How does a binder grip a greasy patch with charges along its rim? That is the problem posed by this site on the Stage 0 sporulation protein A homolog from Clostridia. A helix displays isoleucine, leucine and proline beside an aspartate and an arginine, and a nearby loop offers backbone groups for hydrogen bonding. The binder here is a nanobody.

Target sequence: MRIILADDQSEVRSALKVLLEQQSGLNIVGEAAELSNLLIQAKENSPDVVLLDWELGNLRVSDIIPILRLISPGLKIIALSGRPEASKNALAAGADAFVSKGDQPEKLLEAIREITK

Starting nanobody: QVQLQESGGGLVQAGGSLRLSCTYSGQGFSLYNFGWFRQAPGKERETVATIGARGILIQYADAVKGRFTISRDNAKDTVYLEMNSLKPEDTAVYYCASAKSGARRPSDINWGQGTQVTVSS

Co-folded model of the target and the binder:
């Protein structure tokens, strides 16, 4: 499973790498600190899943999701936010799942397993 | 039901130009994001260019940057791909596709039937 980490905070990306690299069958194929780089990596790296920070960058993340669908129609998008109330908007914009950054790490791993069934 | 129709393909000499059109039929053209895609025989379909619903977030494949231009005309419900400095490597069937906010599955993407572009050396 090919994963892109899209978050502008390097500490968050590092923590996610430590968590995900402990799991067999998960490969981090790219990182993006801004939305334009995310689009480039989605075109070039053929990801299966994007972990997408809902507060990423200076552009509306909701505007990116349908373009990601065009570039990679099979791509699964897990929206991450420190604000649990973002869940409704993220799902309405087309994210496949939502995980609060305040939840235990097992919640993210569960979402990844469910989204790829 | 097909809501996208490509036109403007054909045979052209290397170094030449073509303009592809993608006409949308249906409601809500301004809510849709569009892309041009191409597929050469025996190869996977690849992204050529995309344009967001608000006319921003324009992206190009590296192979076409500086040569191709995507644009949209909301008054005519049409998306264009202007192709300049064409190379034999650009030979493919070109497809238009669209999606709006809330698209989750491949079946939520609307595809045209494609138009053939052939660039002779």
């Amino acid at each position: 499973m090919r994963i892109i980490l899209a978050d502008d905070q390097s500490e968050v990306r590092s923590a996610l790498k430590v968590l995900l690299e402990q799991q067999s069958g998960l490969n981090i194929v790219g990182e993006a600190a801004e939305l334009s780089n995310l689009l480039i990596q989605a075109k070039e790296n053929s990801p299966d899943v994007v972990l997408l920070d809902w507060e990423l960058g200076n552009l509306r993340v909701s505007d990116i999701i349908p373009i990601l669908r065009l570039i990679s129609p099979g791509l699964k998008i897990i929206a991450l936010s420190g604000r649990p109330e973002a869940s409704k908007n993220a799902l309405a914009a087309g994210a496949d799942a939502f995980v609060s950054k305040g939840d235990q790490p097992e919640k993210l791993l569960e979402a990844i397993r469910e989204i790829t069934k | 039901q097909v809501q996208l129709q490509e036109s403007g393909g054909g045979l052209v000499q290397a170094g030449g130009s073509l303009r592809l059109s993608c006409t949308y039929s249906g409601q809500g053209f301004s809510l849709y994001n569009f892309g041009w895609f191409r597929q050469a025989p025996g190869k996977e379909r690849e992204t050529v260019a995309t344009i967001g619903a608000r006319g921003i977030l324009i992206q190009y494949a590296d192979a076409v940057k500086g040569r191709f231009t995507i644009s949209r005309d909301n008054a005519k419900d049409t998306v264009y791909l202007e192709m300049n400095s064409l190379k034999p490597e650009d030979t493919a069937v070109y497809y238009c596709a669209s999606a709006k906010s809330g698209a989750r599955r491949p079946s939520d993407i609307n595809w045209g039937q494609g138009t053939q572009v052939t660039v002779s050396s």

All structures and effects on binding below come from a structure prediction model, so they are presumably sensible guesses, but none has been measured. Residues are numbered sequentially along each chain, without an antibody numbering scheme.

Changes are always to the nanobody, in its three binding loops, CDR1 to CDR3. Each variant is made from the running best and compared with it, and its changes are dropped unless it takes over that role.

## Variant 1: positions 35 and 57

What happens on changing glycine 35 to methionine and leucine 57 to isoleucine? Gly35 in CDR1 grazes the target's Leu70, while Leu57 in CDR2 rests against the target's Leu59, Asp63, Ile64 and Ile67.

Result: Computed binding goes down sharply, and no reliable bound arrangement emerges. Methionine may lack room, or isoleucine may branch too near the backbone to fit as leucine does.

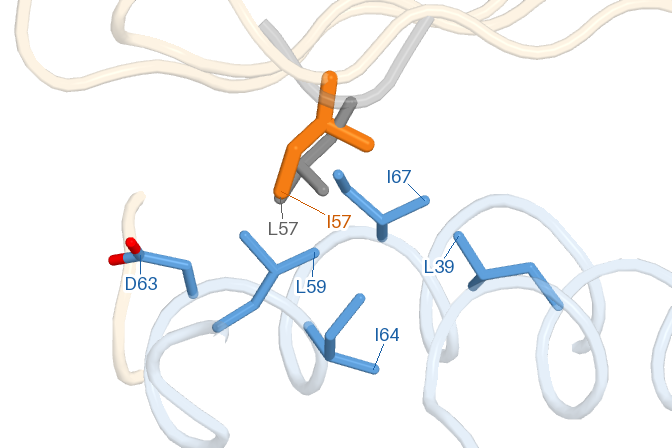
Leucine 57 to isoleucine, laid onto the earlier design's pose, with the old side chain gray, the new one orange, and target residues including Leu59, Asp63, Ile64 and Ile67 blue. Only one of the repeated predictions is pictured each time, with dashes for its possible hydrogen bonds; the text follows the consensus of the predictions, so the two can differ.

## Variant 2: positions 34 and 100

How about phenylalanine 34 to threonine in CDR1 and lysine 100 to arginine in CDR3? The old residues only brush the target's Leu70 and Pro66, respectively.

Result: Predicted binding is essentially unchanged, so the starting design stays. Both replacements remain peripheral, which probably explains the tolerance. Elsewhere, nanobody Thr50 and Arg54 settle against target Ile67 and Arg60, without evident benefit.

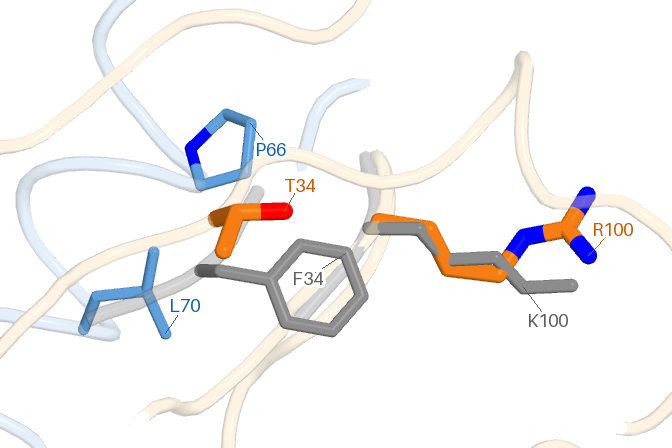
Phenylalanine 34 to threonine and lysine 100 to arginine, with target Pro66 and Leu70.

## Variant 3: positions 50 and 104

What follows from threonine 50 to asparagine and arginine 104 to tyrosine? Thr50 in CDR2 skims the target's Ile67 and Ile71. Arg104 in CDR3 lies against target Gly94 and hydrogen-bonds to the backbone of target Leu91 and Ala95.

Result: The pair is predicted to weaken binding greatly, leaving no convincing complex. Tyrosine probably cannot replace arginine's several hydrogen-bond donors, though asparagine beside two isoleucines may also cost something.

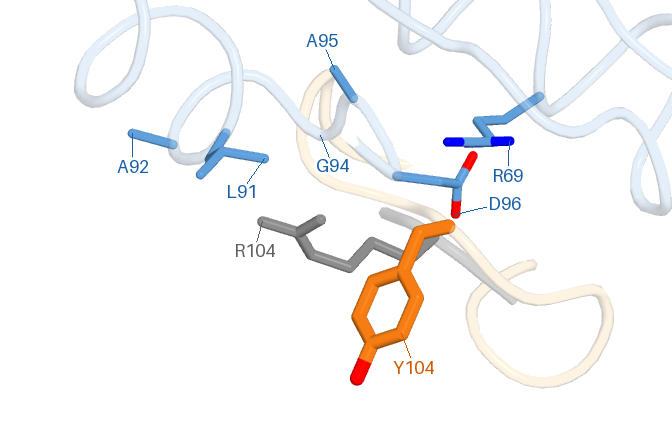
Arginine 104 to tyrosine, overlaid on the earlier pose, with target Leu91, Gly94 and Ala95.

## Variant 4: positions 57 and 109

What do leucine 57 to valine and isoleucine 109 to glutamate do? Leu57 covers the patch around target Ile64 and Ile67, and Ile109 in CDR3 leans on target Arg69 and Leu70.

Result: Predicted binding is much reduced, and the nanobody's placement becomes uncertain. Valine may be too short, and burying glutamate against a leucine could outweigh any attraction to the arginine.

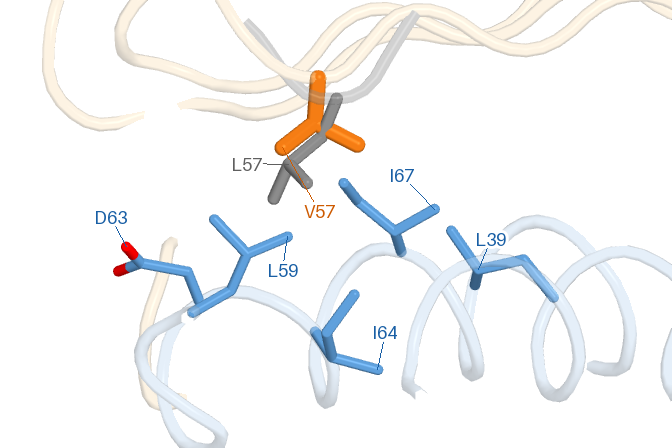
Leucine 57 to valine, overlaid on the earlier pose, with target Leu59, Asp63, Ile64 and Ile67.

## Variant 5: positions 35 and 109

And glycine 35 to isoleucine with isoleucine 109 to methionine? Gly35 just reaches target Leu70, whereas Ile109 presses on both that residue and target Arg69.

Result: Computed binding goes far down, with no dependable pose. As in variant 1, bulk at position 35 may be the trouble, but neither variant tests it alone.

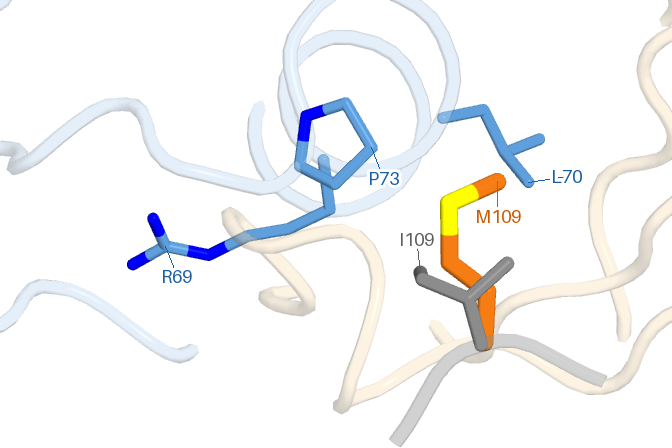
Isoleucine 109 to methionine, overlaid on the earlier pose, with target Arg69, Leu70 and Pro73.

## Variant 6: positions 54 and 99

What comes of arginine 54 to serine and alanine 99 to leucine? Arg54 in CDR2 forms a salt bridge with target Asp63 but sits near the positive charge of target Arg60. Ala99 in CDR3 contacts target Leu70.

Result: Predicted binding is improved, and this becomes the running best, carrying both changes forward. Leu99 spans target Pro66, Arg69 and Leu70, while Ser54 has no lasting contact. Broader nonpolar packing and relief of charge repulsion are both plausible causes.

Other contacts shift too. Nanobody Thr50 meets target Ile67, nanobody Arg104 gains a backbone hydrogen bond to target Arg69, and nanobody Ile109 trades target Arg69 for Pro73. The backbone hydrogen bond between nanobody Gly102 and target Ala93 is lost.

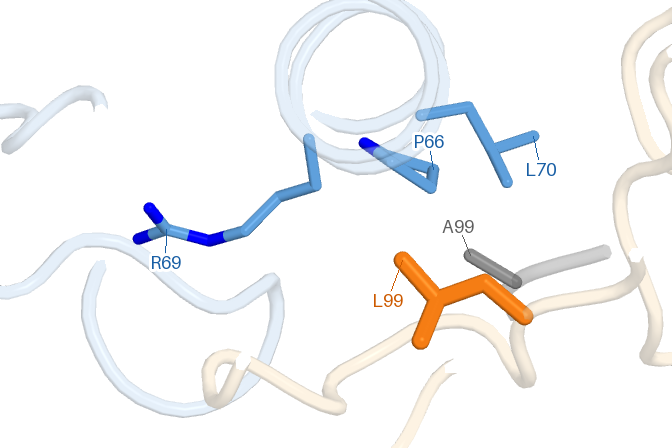
Alanine 99 to leucine, with target Pro66, Arg69 and Leu70.

## Variant 7: positions 106 and 109

How does CDR3 take proline 106 to tyrosine and isoleucine 109 to valine? Both old residues sit against target Pro73, and Ile109 also covers target Leu70.

Result: This is predicted to diminish binding greatly. Tyr106 still meets target Pro73, but Val109 keeps only target Leu70. The shorter reach may matter, as may the loss of proline's stiffening of the loop.

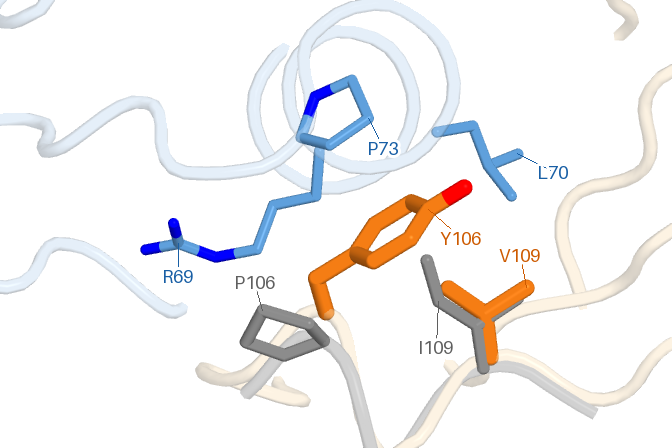
Proline 106 to tyrosine and isoleucine 109 to valine, with target Arg69, Leu70 and Pro73.

## Variant 8: positions 57 and 97

What about leucine 57 to aspartate and alanine 97 to leucine? Leu57 now lies on target Asp63, Ile64 and Ile67, while Ala97 in CDR3 hardly meets target Leu70.

Result: Computed binding goes down steeply, and no credible complex forms. Aspartate would put a negative charge beside another one and against two isoleucines, a likely penalty. Leucine 97 might add crowding.

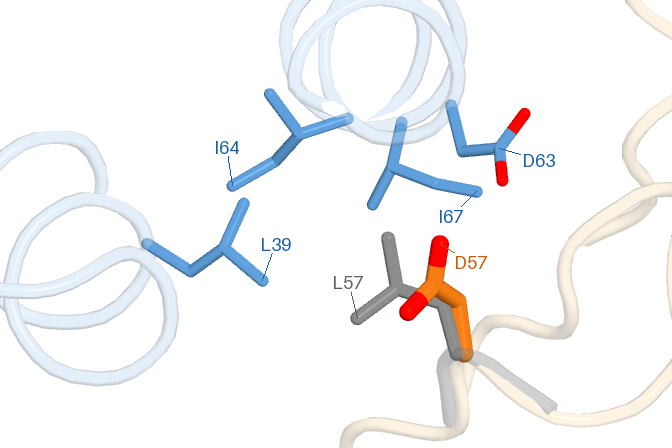
Leucine 57 to aspartate, overlaid on the earlier pose, with target Asp63, Ile64 and Ile67.

## Variant 9: positions 33 and 109

Where do asparagine 33 to arginine and isoleucine 109 to valine lead? Asn33 in CDR1 abuts target Pro66, and Ile109 bridges target Leu70 and Pro73.

Result: Predicted binding is greatly reduced, with the pose unresolved. Arginine may be too large this close to the helix, although the valine, shared with variant 7, could also be responsible.

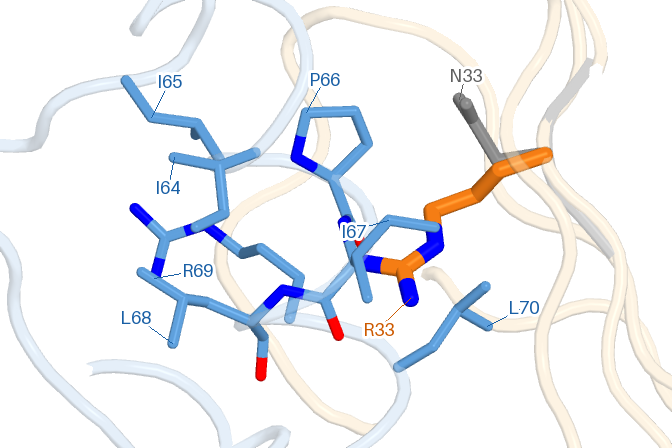
Asparagine 33 to arginine, overlaid on the earlier pose, with target Ile64 through Leu70.

## Variant 10: positions 102 and 103

What is the effect of glycine 102 to arginine and alanine 103 to serine? In CDR3, Gly102 lightly touches target Ala92, Ala93 and Gly94, and Ala103 grazes target Arg69.

Result: Computed binding goes down. Yet Arg102 lies against target Ala92 and Ala93 and hydrogen-bonds to the former's backbone, while Ser103 makes a backbone hydrogen bond to target Arg69. These contacts do not explain the loss.

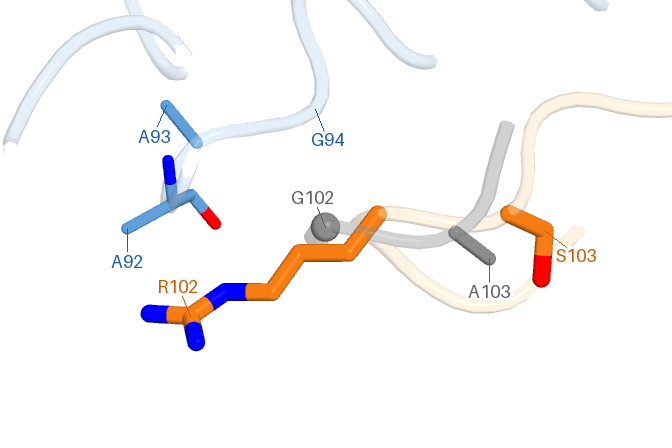
Glycine 102 to arginine and alanine 103 to serine, with target Ala92, Ala93 and Gly94.

## Variant 11: positions 57 and 99

How do leucine 57 to methionine and leucine 99 to methionine fare? The first leucine contacts target Asp63, Ile64 and Ile67, and the second target Pro66, Arg69 and Leu70.

Result: The swaps are predicted to weaken binding. Met57 rests only on target Leu59, and Met99 loses target Pro66. Methionine is also nonpolar, so leucine's branched shape seems to matter at one or both positions.

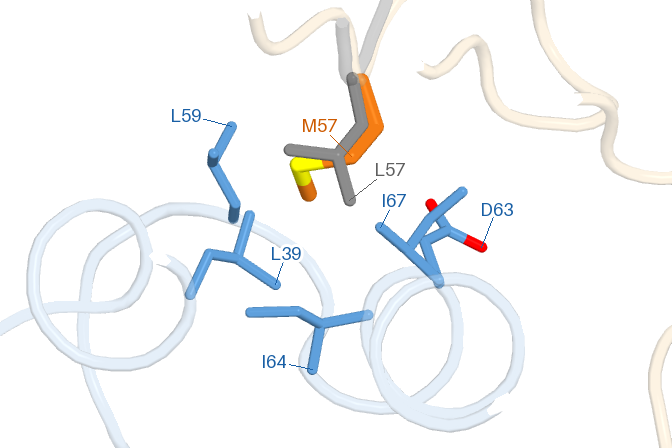
Leucine 57 to methionine, with target Leu59, Asp63, Ile64 and Ile67.

## Variant 12: positions 33 and 109

What happens with asparagine 33 to leucine and isoleucine 109 to asparagine? Asn33 adjoins target Pro66, while Ile109 covers target Leu70 and Pro73.

Result: Predicted binding is severely reduced, and no trustworthy placement is found. A polar amide at 109 probably suits those nonpolar partners poorly, but the change at 33 may contribute.

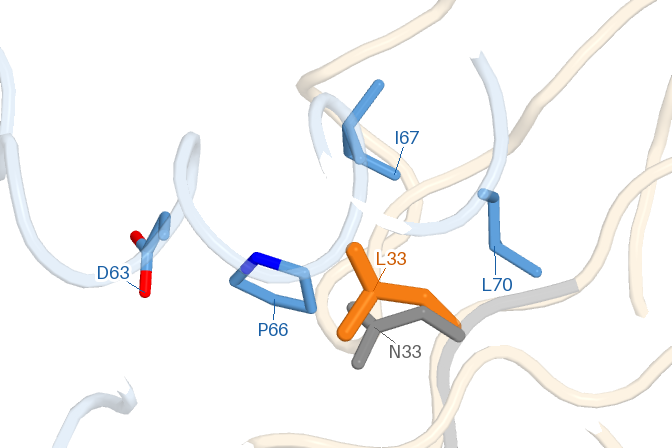
Asparagine 33 to leucine, overlaid on the earlier pose, with target Asp63, Pro66, Ile67 and Leu70.

## Variant 13: positions 99 and 101

What do leucine 99 to lysine and serine 101 to aspartate bring? Leu99 sits among target Pro66, Arg69 and Leu70, and its CDR3 neighbour Ser101 skims that same proline.

Result: Computed binding goes down a long way, without a settled pose. Lysine would bring a positive charge into a largely nonpolar contact beside an arginine, which is probably costly. The aspartate's share cannot be separated.

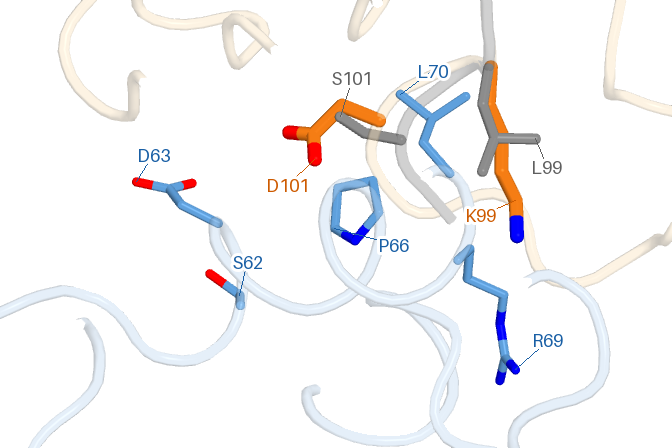
Leucine 99 to lysine and serine 101 to aspartate, overlaid on the earlier pose, with target Asp63, Pro66, Arg69 and Leu70.

## Variant 14: positions 101 and 103

How about serine 101 to arginine and alanine 103 to glycine? The old residues make only glancing contact with target Pro66 and Arg69, respectively.

Result: The changes are predicted to diminish binding sharply. Arg101 forms a salt bridge with target Asp63 but comes near target Arg60. Nanobody Gly103 and Gly102 make backbone hydrogen bonds to target Arg69 and Ala93, respectively. Charge repulsion or a floppier loop may outweigh those gains.

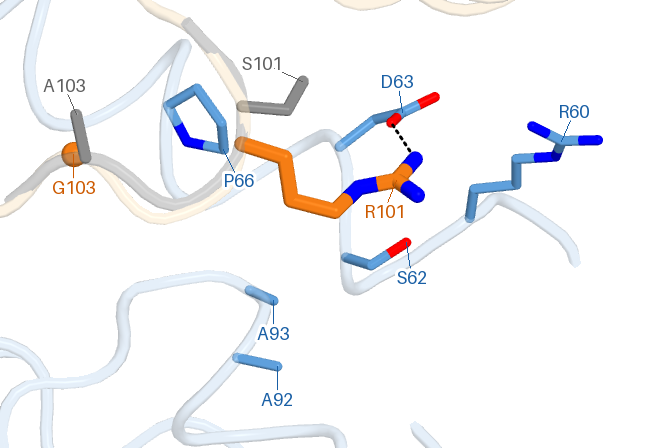
Serine 101 to arginine and alanine 103 to glycine, with target Arg60, Asp63, Pro66 and Ala93.

## Variant 15: positions 52 and 101

What follows from glycine 52 to serine and serine 101 to threonine? Gly52 in CDR2 scarcely reaches target Ile67, and Ser101 brushes target Pro66.

Result: The pair is predicted to boost binding, and both changes enter the new running best. Ser52 nestles against target Asp63 and Ile67, and nanobody Ser54 now hydrogen-bonds to that aspartate. Thr101 only grazes target Pro66, Ala92 and Ala93. A snugger CDR2 is a plausible reason, though neither change is tested alone.

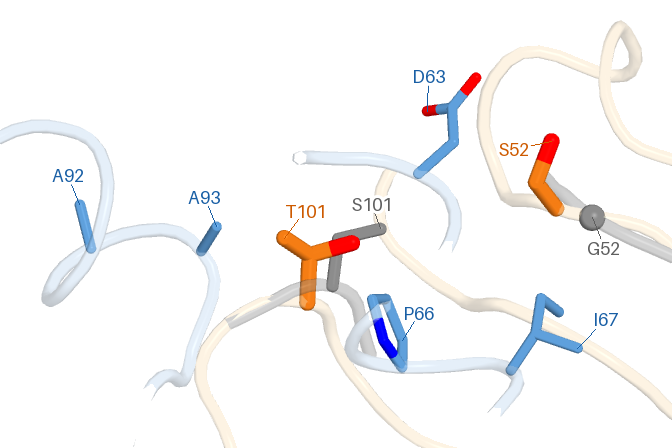
Glycine 52 to serine and serine 101 to threonine, with target Asp63, Pro66, Ile67, Ala92 and Ala93.

## Variant 16: positions 54 and 98

What comes of serine 54 to threonine and serine 98 to aspartate? Ser54 hydrogen-bonds to target Asp63, while Ser98 in CDR3 lies at the fringe of target Leu70.

Result: Predicted binding is strongly reduced, with no reliable complex, so the running best stands. Threonine's extra methyl group may disturb the hydrogen bond, or aspartate may be unwelcome near the leucine.

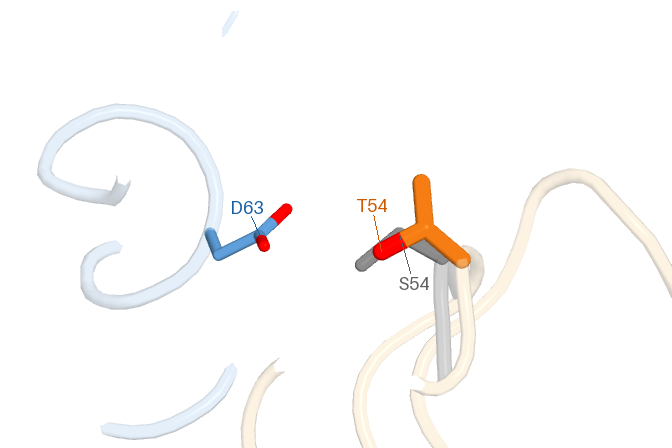
Serine 54 to threonine, overlaid on the earlier pose, with target Asp63.

## The design and its target

The best design overall is variant 15, whose predicted binding is greatly improved over the start. It carries glycine 52 to serine, arginine 54 to serine, alanine 99 to leucine and serine 101 to threonine.

Final sequence: QVQLQESGGGLVQAGGSLRLSCTYSGQGFSLYNFGWFRQAPGKERETVATISASGILIQYADAVKGRFTISRDNAKDTVYLEMNSLKPEDTAVYYCASLKTGARRPSDINWGQGTQVTVSS

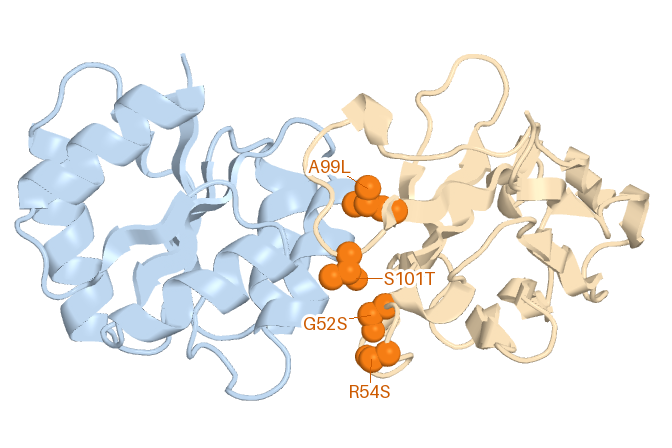
The whole final complex, with the target pale blue, the nanobody pale orange and the side chains that differ from the start as orange spheres.

The predictions favor branched, nonpolar side chains along the target's helix: nanobody Leu57 on target Ile64 and Ile67, Leu99 on target Pro66, Arg69 and Leu70, and Ile109 on target Leu70 and Pro73. Nanobody Asn33, Thr50 and Pro106 extend this surface, as do the untested framework residues Phe37 and Gln59.

At the rim, they favor small polar residues near target Asp63, namely serines at nanobody positions 52 and 54. They also favor keeping nanobody Arg104, which hydrogen-bonds to the backbone of target Leu91 and Ala95 while the CDR3 backbone engages target Arg69.

Because the changes come in pairs, lessons about single positions remain inferences. With that caution, the predictions favor avoiding charge or altered shape at 57 and 109, lysine or methionine at 99, bulk at 35, and arginines that reach target Asp63 only by approaching target Arg60.